# Substitutions in a minibinder against a Rhizobiaceae head-tail adaptor protein

The target, a head-tail adaptor protein from Rhizobiaceae (possibly one domain of it): MRAGTLNRVIAVERLTTMLNENRTPVSAWTNIATLRAEVLQHAVDEAEADNGERDTDSITFRTRFFTGLTTADRIRFMDRLYNVKGFTEIGIRFGLEIRAVAA

The starting minibinder, 86 residues long: SEFERVLAVLEALNEFLNGMDGAEHRVEQAIERLEAKDPGSPRAKRLRRILDRMQAFSDRVDAVYKLVEERLVEADEELEAEEANQ

The two are predicted to dock like this:
């Protein structure tokens, strides 16, 4: 394993829409990047008694700086899918913090 | 300016390192598939040697990246100091 903090791997996926031979839109998720990442926080909130229908699984990744990420993209991590909710540059091109919630 | 030139170098190194991280992962996956079928696979051994070289090269580039980051911070501070004096 590489030394340092970027010891996990994530895939960034993007929904791509194209037309099939019948001019019908067809969408597929494609891998646009495979990044090394650190998990800064991984929170699974269980519902309180008043509001207990859904667990929220949220995760924050730190990666090297990466351009082109959008909130329409999703993250595949350990065969689970997380929707990108936001991202922030760390320092001057030092890295990227990505906030995501399980799909 | 020097800040902009150093930043461009840093961005190029960063793109390279991100690409290499992905390529190394794909090679690792290929090795795993080959060894699952044949633990003594000659092809897997060859890929392992390639992966080792990729990782060694990436480590050297990462060291350069860190030096360029330090230069970027210095250039930014110099630019701010010059602007304050003008």
């Amino acid at each position: 394993m590489r030394a340092g903090t970027l010891n996990r791997v994530i895939a960034v996926e993007r929904l791509t829409t194209m037309l099939n031979e019948n001019r019908t839109p067809v969408s597929a998720w494609t891998n646009i990047a495979t990044l090394r990442a650190e998990v800064l926080q991984h929170a699974v909130d269980e519902a309180e008694a008043d509001n207990g229908e859904r667990d929220t699984d949220s995760i924050t990744f730190r990666t090297r700086f990466f351009t082109g990420l959008t909130t329409a993209d999703r993250i595949r991590f350990m065969d689970r899918l997380y929707n990108v909710k936001g991202f922030t540059e760390i320092g001057i091109r030092f890295g990227l913090e990505i906030r995501a919630v399980a799909a | 300016s020097e800040f902009e030139r150093v930043l461009a170098v840093l961005e190029a190194l960063n793109e390279f390192l991100n690409g290499m991280d992905g390529a190394e992962h794909r090679v690792e996956q290929a090795i795993e598939r080959l060894e699952a079928k044949d633990p003594g696979s000659p092809r897997a051994k060859r890929l392992r040697r390639i992966l080792d070289r990729m990782q060694a090269f990436s480590d050297r580039v990462d060291a350069v990246y860190k030096l360029v980051e330090e230069r970027l911070v210095e250039a930014d501070e110099e630019l701010e100091a010059e602007e304050a004096n003008q």

The target site combines strands and loops. It offers positive charges at R2, R36, R64 and R93, and hydrophobic side chains including V9, L35, F65, I92 and F94. The binder's first helix reaches from target I92 and R93 across F65 to L35 and V9. Its second helix runs from target R2 and R64 back to the I92–F94 loop.

All structures and effects on binding here are predictions from computed interfaces, not measurements. Each variant is compared with the parent sequence, meaning the best design so far.

## E11I

E11I, in the first helix, leaves predicted affinity about the same. The glutamate lies against target R93 and forms a salt bridge with it, whereas isoleucine keeps only the packing. Binder N14, N18 and D76 also lose some packing. The salt bridge appears dispensable, but the parent sequence is retained.

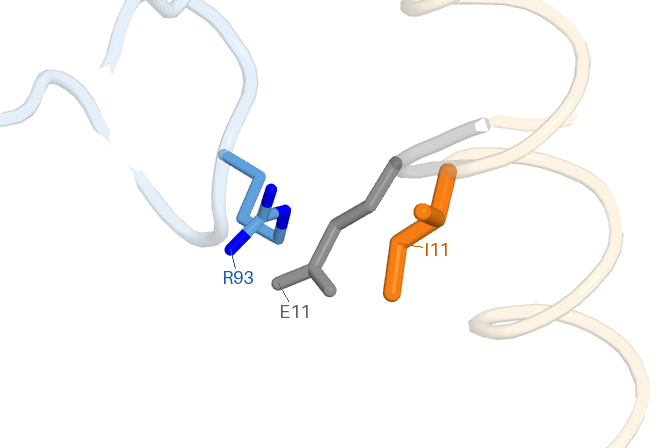
E11I beside target R93, with the old side chain gray, the new one orange and target residues blue. In every panel, a dashed line is a polar contact in that particular model; a bond that most other predictions lack is treated as absent in the text.

## N18Y and D21E

Together, N18Y and D21E are expected to hurt binding. In the parent's first helix, N18 rests against target L35 and R64 and hydrogen-bonds to the backbone of target F65. Binder D21 pairs with target R36 and R64. The variant cannot be placed reliably on the target, so crowding by the larger side chains is only a possible explanation.

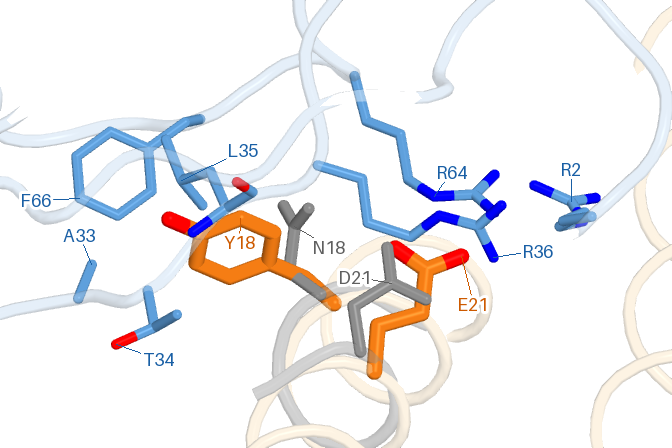
N18Y and D21E laid onto the parent's pose, near target L35, R36 and R64.

## N18E and D21Y

Predicted affinity also decreases with N18E and D21Y. Position 18 gives up its side-chain hydrogen-bond donor, and position 21 loses the charge that suits target R36 and R64. Either loss could matter, but there is no dependable model of this complex to inspect.

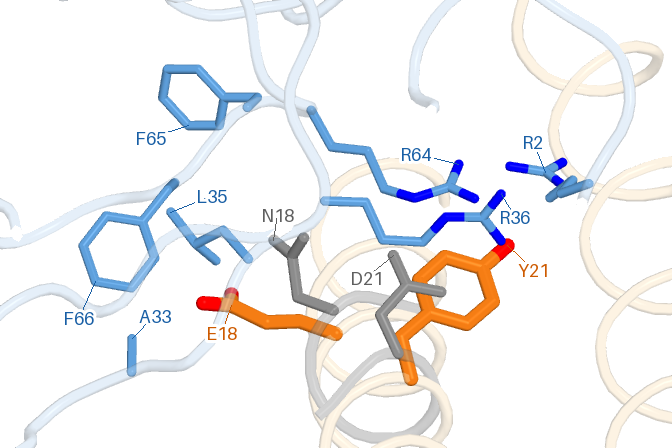
N18E and D21Y laid onto the parent's pose, near target R36, R64 and F65.

## E69Y

E69Y, in the second helix, comes out far ahead in the prediction. Like glutamate, tyrosine packs against target F94, but it also hydrogen-bonds to the backbone of target I92. Nearby binder Y65 gains packing against F94 too. An aromatic ring with a polar tip probably suits this hydrophobic patch and its accessible backbone better than an acid does. This variant becomes the parent sequence.

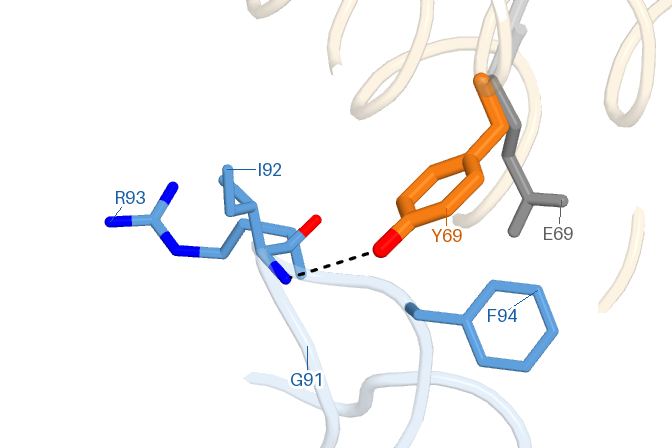
E69Y beside target G91, I92, R93 and F94.

## L7F and L17P

The first-helix pair L7F and L17P is predicted to be very harmful. In the parent, L7 leans on target R93 and L17 on target R64, while the variant's placement is uncertain. Proline lacks the backbone NH needed within a helix, making it the likelier cause, although L7F is not tested alone.

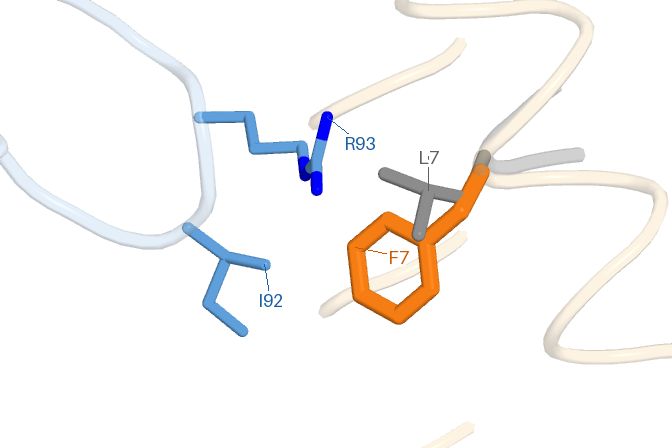
L7F beside target I92 and R93.

## F3Y and N18W

With F3Y and N18W, predicted affinity decreases sharply, and no trustworthy binding arrangement emerges. F3Y adds a hydroxyl to a ring that sits against target I92 in the parent. N18W puts a bulky indole where a small amide bonds to the backbone of target F65. Their effects cannot be separated here.

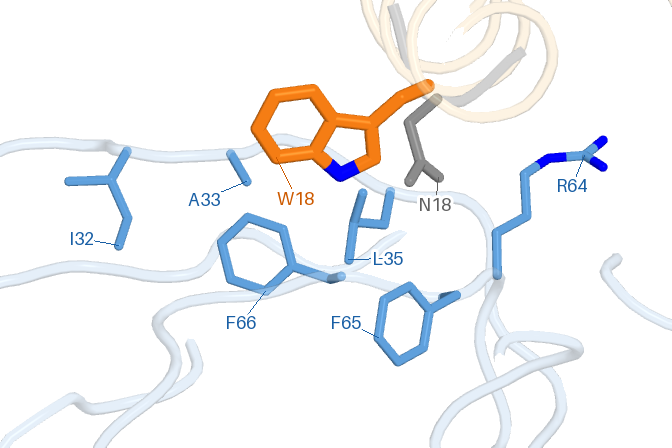
N18W near target L35, R64, F65 and F66.

## N18W and D59P

Combining N18W with D59P is expected to hurt greatly. Binder D59 only grazes target M1 and R2 in the parent, but proline could distort the second helix. Tryptophan again removes the amide that bonds to target F65. The modelled complex is too uncertain to confirm either explanation.

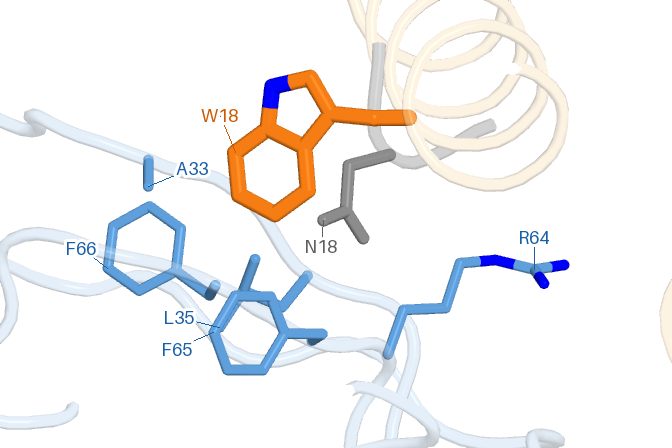
N18W among target A33, L35, R64, F65 and F66.

## L10F and Q55E

Predicted affinity increases with L10F and Q55E. In the first helix, L10 hardly reaches target I92 and R93, whereas phenylalanine settles against target R93 and F94. In the second helix, position 55 only brushes target R2, before and after. The contacts suggest that the larger ring fills unused space, though added negative charge near an arginine may contribute. Both substitutions are carried forward.

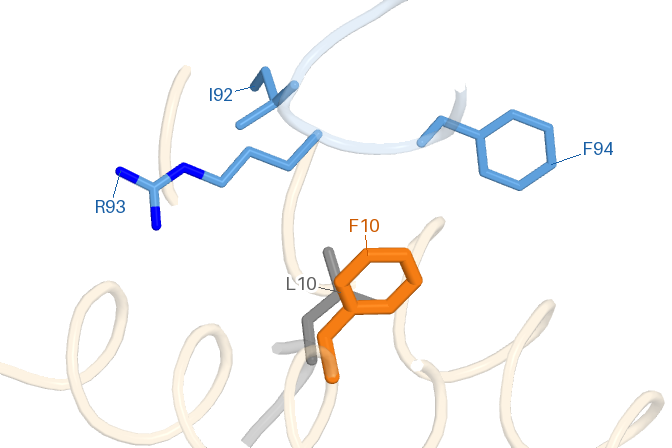
L10F beside target I92, R93 and F94.

## E11D and V73T

The variant with E11D and V73T comes out behind in the prediction. Aspartate preserves the salt bridge to target R93. Threonine loses valine's light touch on target I92, and binder Y69 loses the packing it has against I92 in this parent. Looser coverage of I92 may explain the result, although neither substitution is isolated.

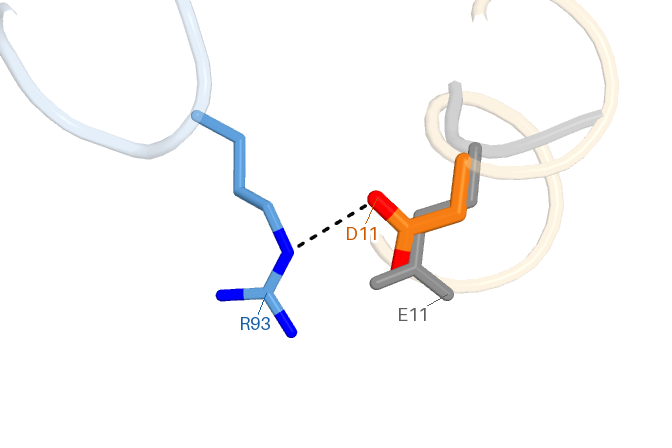
E11D beside target R93.

## E11F and Y65Q

E11F with Y65Q is predicted to be strongly harmful. Phenylalanine trades the salt bridge for packing against target F65 and R93. Binder N14 gains contact with target F65, while binder N18 loses contact with target L35.

In this parent's second helix, Y65 packs against target F94 and hydrogen-bonds to its backbone. Glutamine does neither and merely skims target R64. Since E11I loses the salt bridge at little predicted cost, position 65 is the stronger suspect.

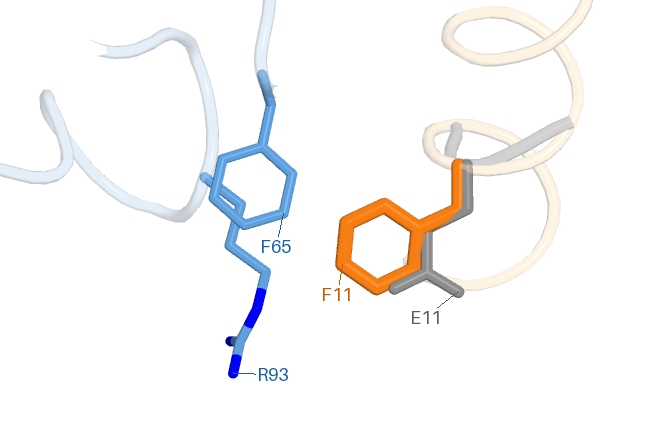
E11F beside target F65 and R93.

## E24Y and L72W

A large decrease in predicted affinity follows E24Y and L72W. In the parent, E24 lies at the fringe of target R2, and L72 rests on target I92. Removing an acid near arginine or crowding I92 could be responsible, but the variant has no reliable docked position from which to judge.

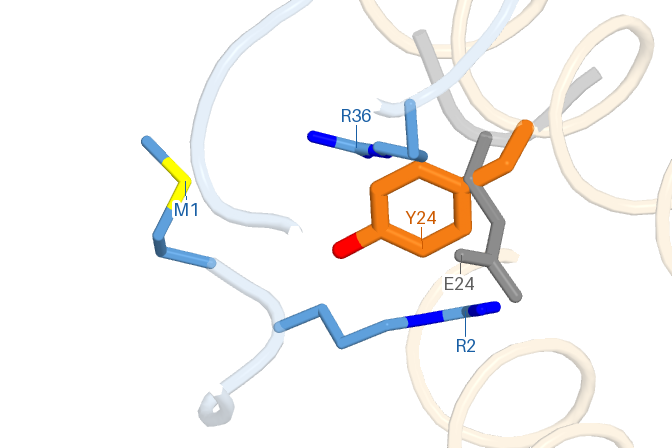
E24Y near target M1, R2 and R36.

## E11K and L17F

E11K and L17F together fall far behind in the prediction. Lysine reverses the charge that pairs with target R93, and phenylalanine enlarges the side chain lying against target R64. Repulsion and crowding are plausible, though the new contacts cannot be assigned with confidence.

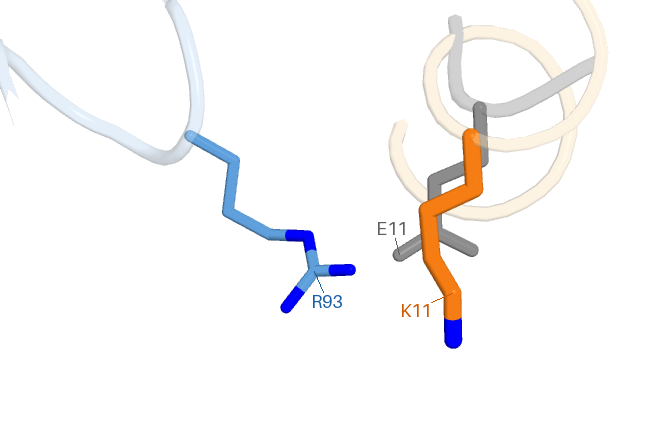
E11K beside target R93.

## Y69V

On its own, Y69V is expected to hurt severely. Tyrosine packs against target I92 and F94 and bonds to the I92 backbone, while valine makes no lasting target contact. Binder Y65 also loses its packing and hydrogen bond with target F94. Together with E69Y, this suggests that hydrophobicity alone is insufficient here, and that tyrosine's reach and support of its neighbour matter.

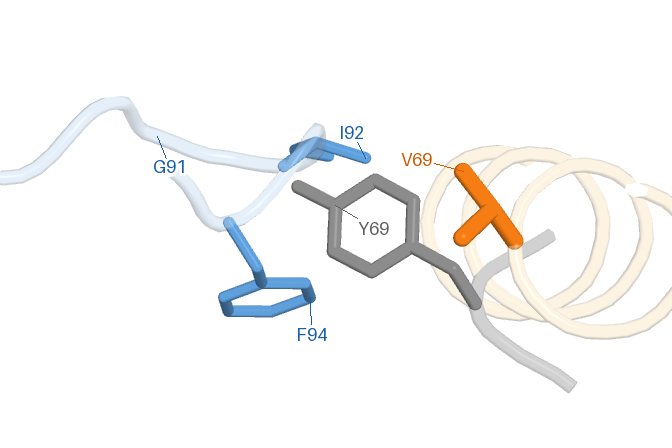
Y69V near target G91, I92 and F94.

## N18W and E24V

Predicted affinity drops steeply with N18W and E24V. Tryptophan lies against target L35 and F66, giving up asparagine's contact with target R64 and its bond to the target F65 backbone. Position 24 exchanges a marginal contact with target R2 for one with R36. Every variant replacing N18 fares worse, which suggests that the small amide fits well, but each also carries another substitution.

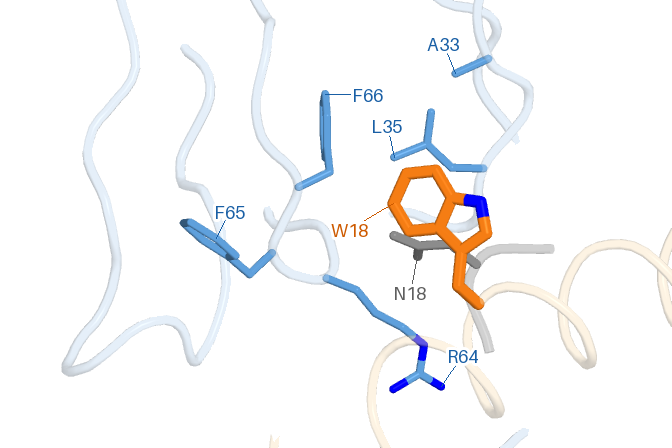
N18W beside target L35, R64, F65 and F66.

## H25D and A84E

H25D and A84E are predicted to be harmless, with no clear benefit. Aspartate keeps histidine's packing against target V9 and T34, and position 84 has no stable target contact in either form. Binder D21 gains a bond to the target R36 backbone, and packing against target R64 shifts from binder N18 to Y65. The parent sequence stays unchanged.

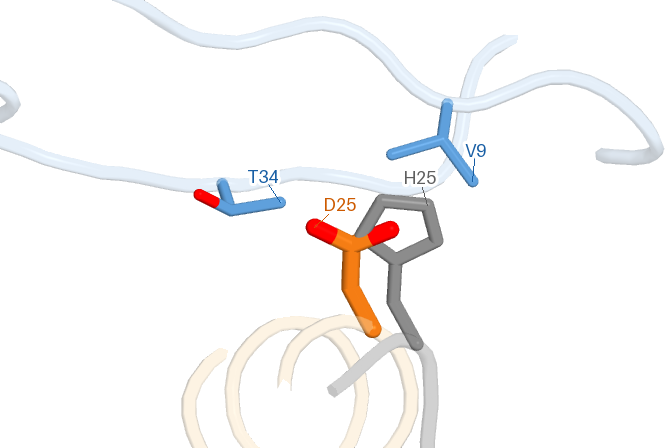
H25D beside target V9 and T34.

## Y65R and D76K

Y65R and D76K, both in the second helix, are expected to help. Arginine keeps tyrosine's packing and backbone hydrogen bond with target F94, and adds packing against target R64 despite their like charges. Lysine contacts target I92, as aspartate does.

The first helix adjusts too. Binder N14 moves its hydrogen bond from the backbone of target F65 to that of R93. Binder D21 gains packing against target L35 and a bond to the R36 backbone, while binder N18 loses contact with target R64. The gains may outweigh the repulsion, but neither substitution can take sole credit. Both enter the parent sequence.

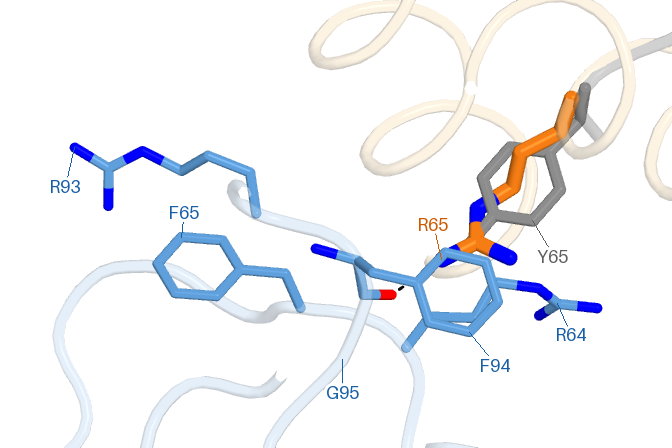
Y65R among target R64, F65, R93, F94 and G95.

## L17F and R65H

With L17F and R65H, the design comes out far behind in the prediction. Phenylalanine preserves leucine's packing against target R64, but histidine only grazes R64 and loses both interactions with target F94. Binder D21 and G22 also lose contacts along the target's T34–R36 strand. Histidine, like glutamine, may be too short for position 65, although L17F could share the blame.

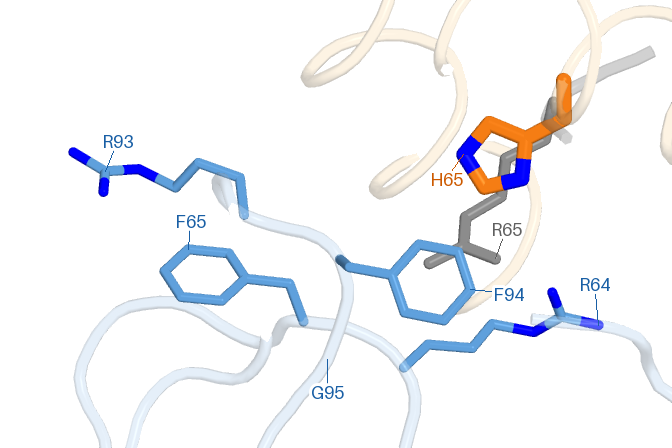
R65H near target R64, F65, R93, F94 and G95.

## The resulting design

The best design is the variant that adds Y65R and D76K to E69Y, L10F and Q55E. Its interface is modelled with confidence, and it comes out far ahead of the start in the prediction.

Its sequence: SEFERVLAVFEALNEFLNGMDGAEHRVEQAIERLEAKDPGSPRAKRLRRILDRMEAFSDRVDAVRKLVYERLVEAKEELEAEEANQ

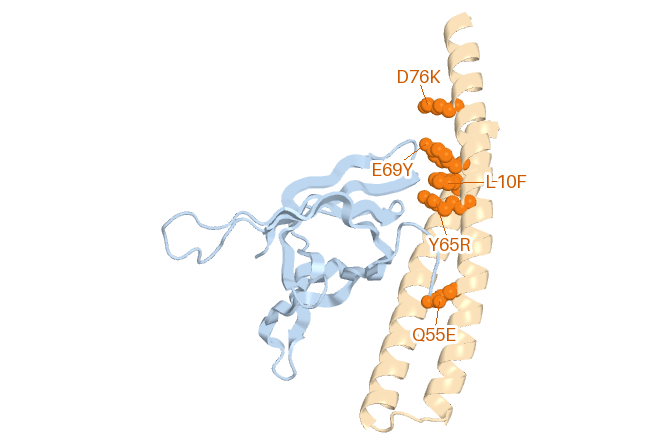
The whole final complex, with the target pale blue, the binder pale orange and side chains that differ from the start as orange spheres.

## What this target wants from a binder

The predictions favor close coverage of the target's I92–F94 loop. The clearest evidence is for tyrosine at binder position 69, which combines packing with a hydrogen bond to the target backbone. Paired substitutions also support phenylalanine at 10 and a long hydrogen-bond donor, arginine or tyrosine, at 65. Binder F3, L7, L72 and K76 complete the packing around this loop.

Elsewhere, the favored designs keep a small amide at binder position 18 for the target F65 backbone, leucine at 17 against target R64, and aspartate at 21 beside target R36 and R64. Acids at binder positions 24, 55, 59 and 62 face target R2 and R64, though none is tested alone. Position 11 tolerates isoleucine, and 25 appears to tolerate aspartate.

The predictions argue against shorter side chains at 69 and probably 65. With less certainty, because these substitutions come in pairs, they also disfavor proline within either helix, bulky rings at 17, 18 or 72, and a positive charge at 11 facing target R93.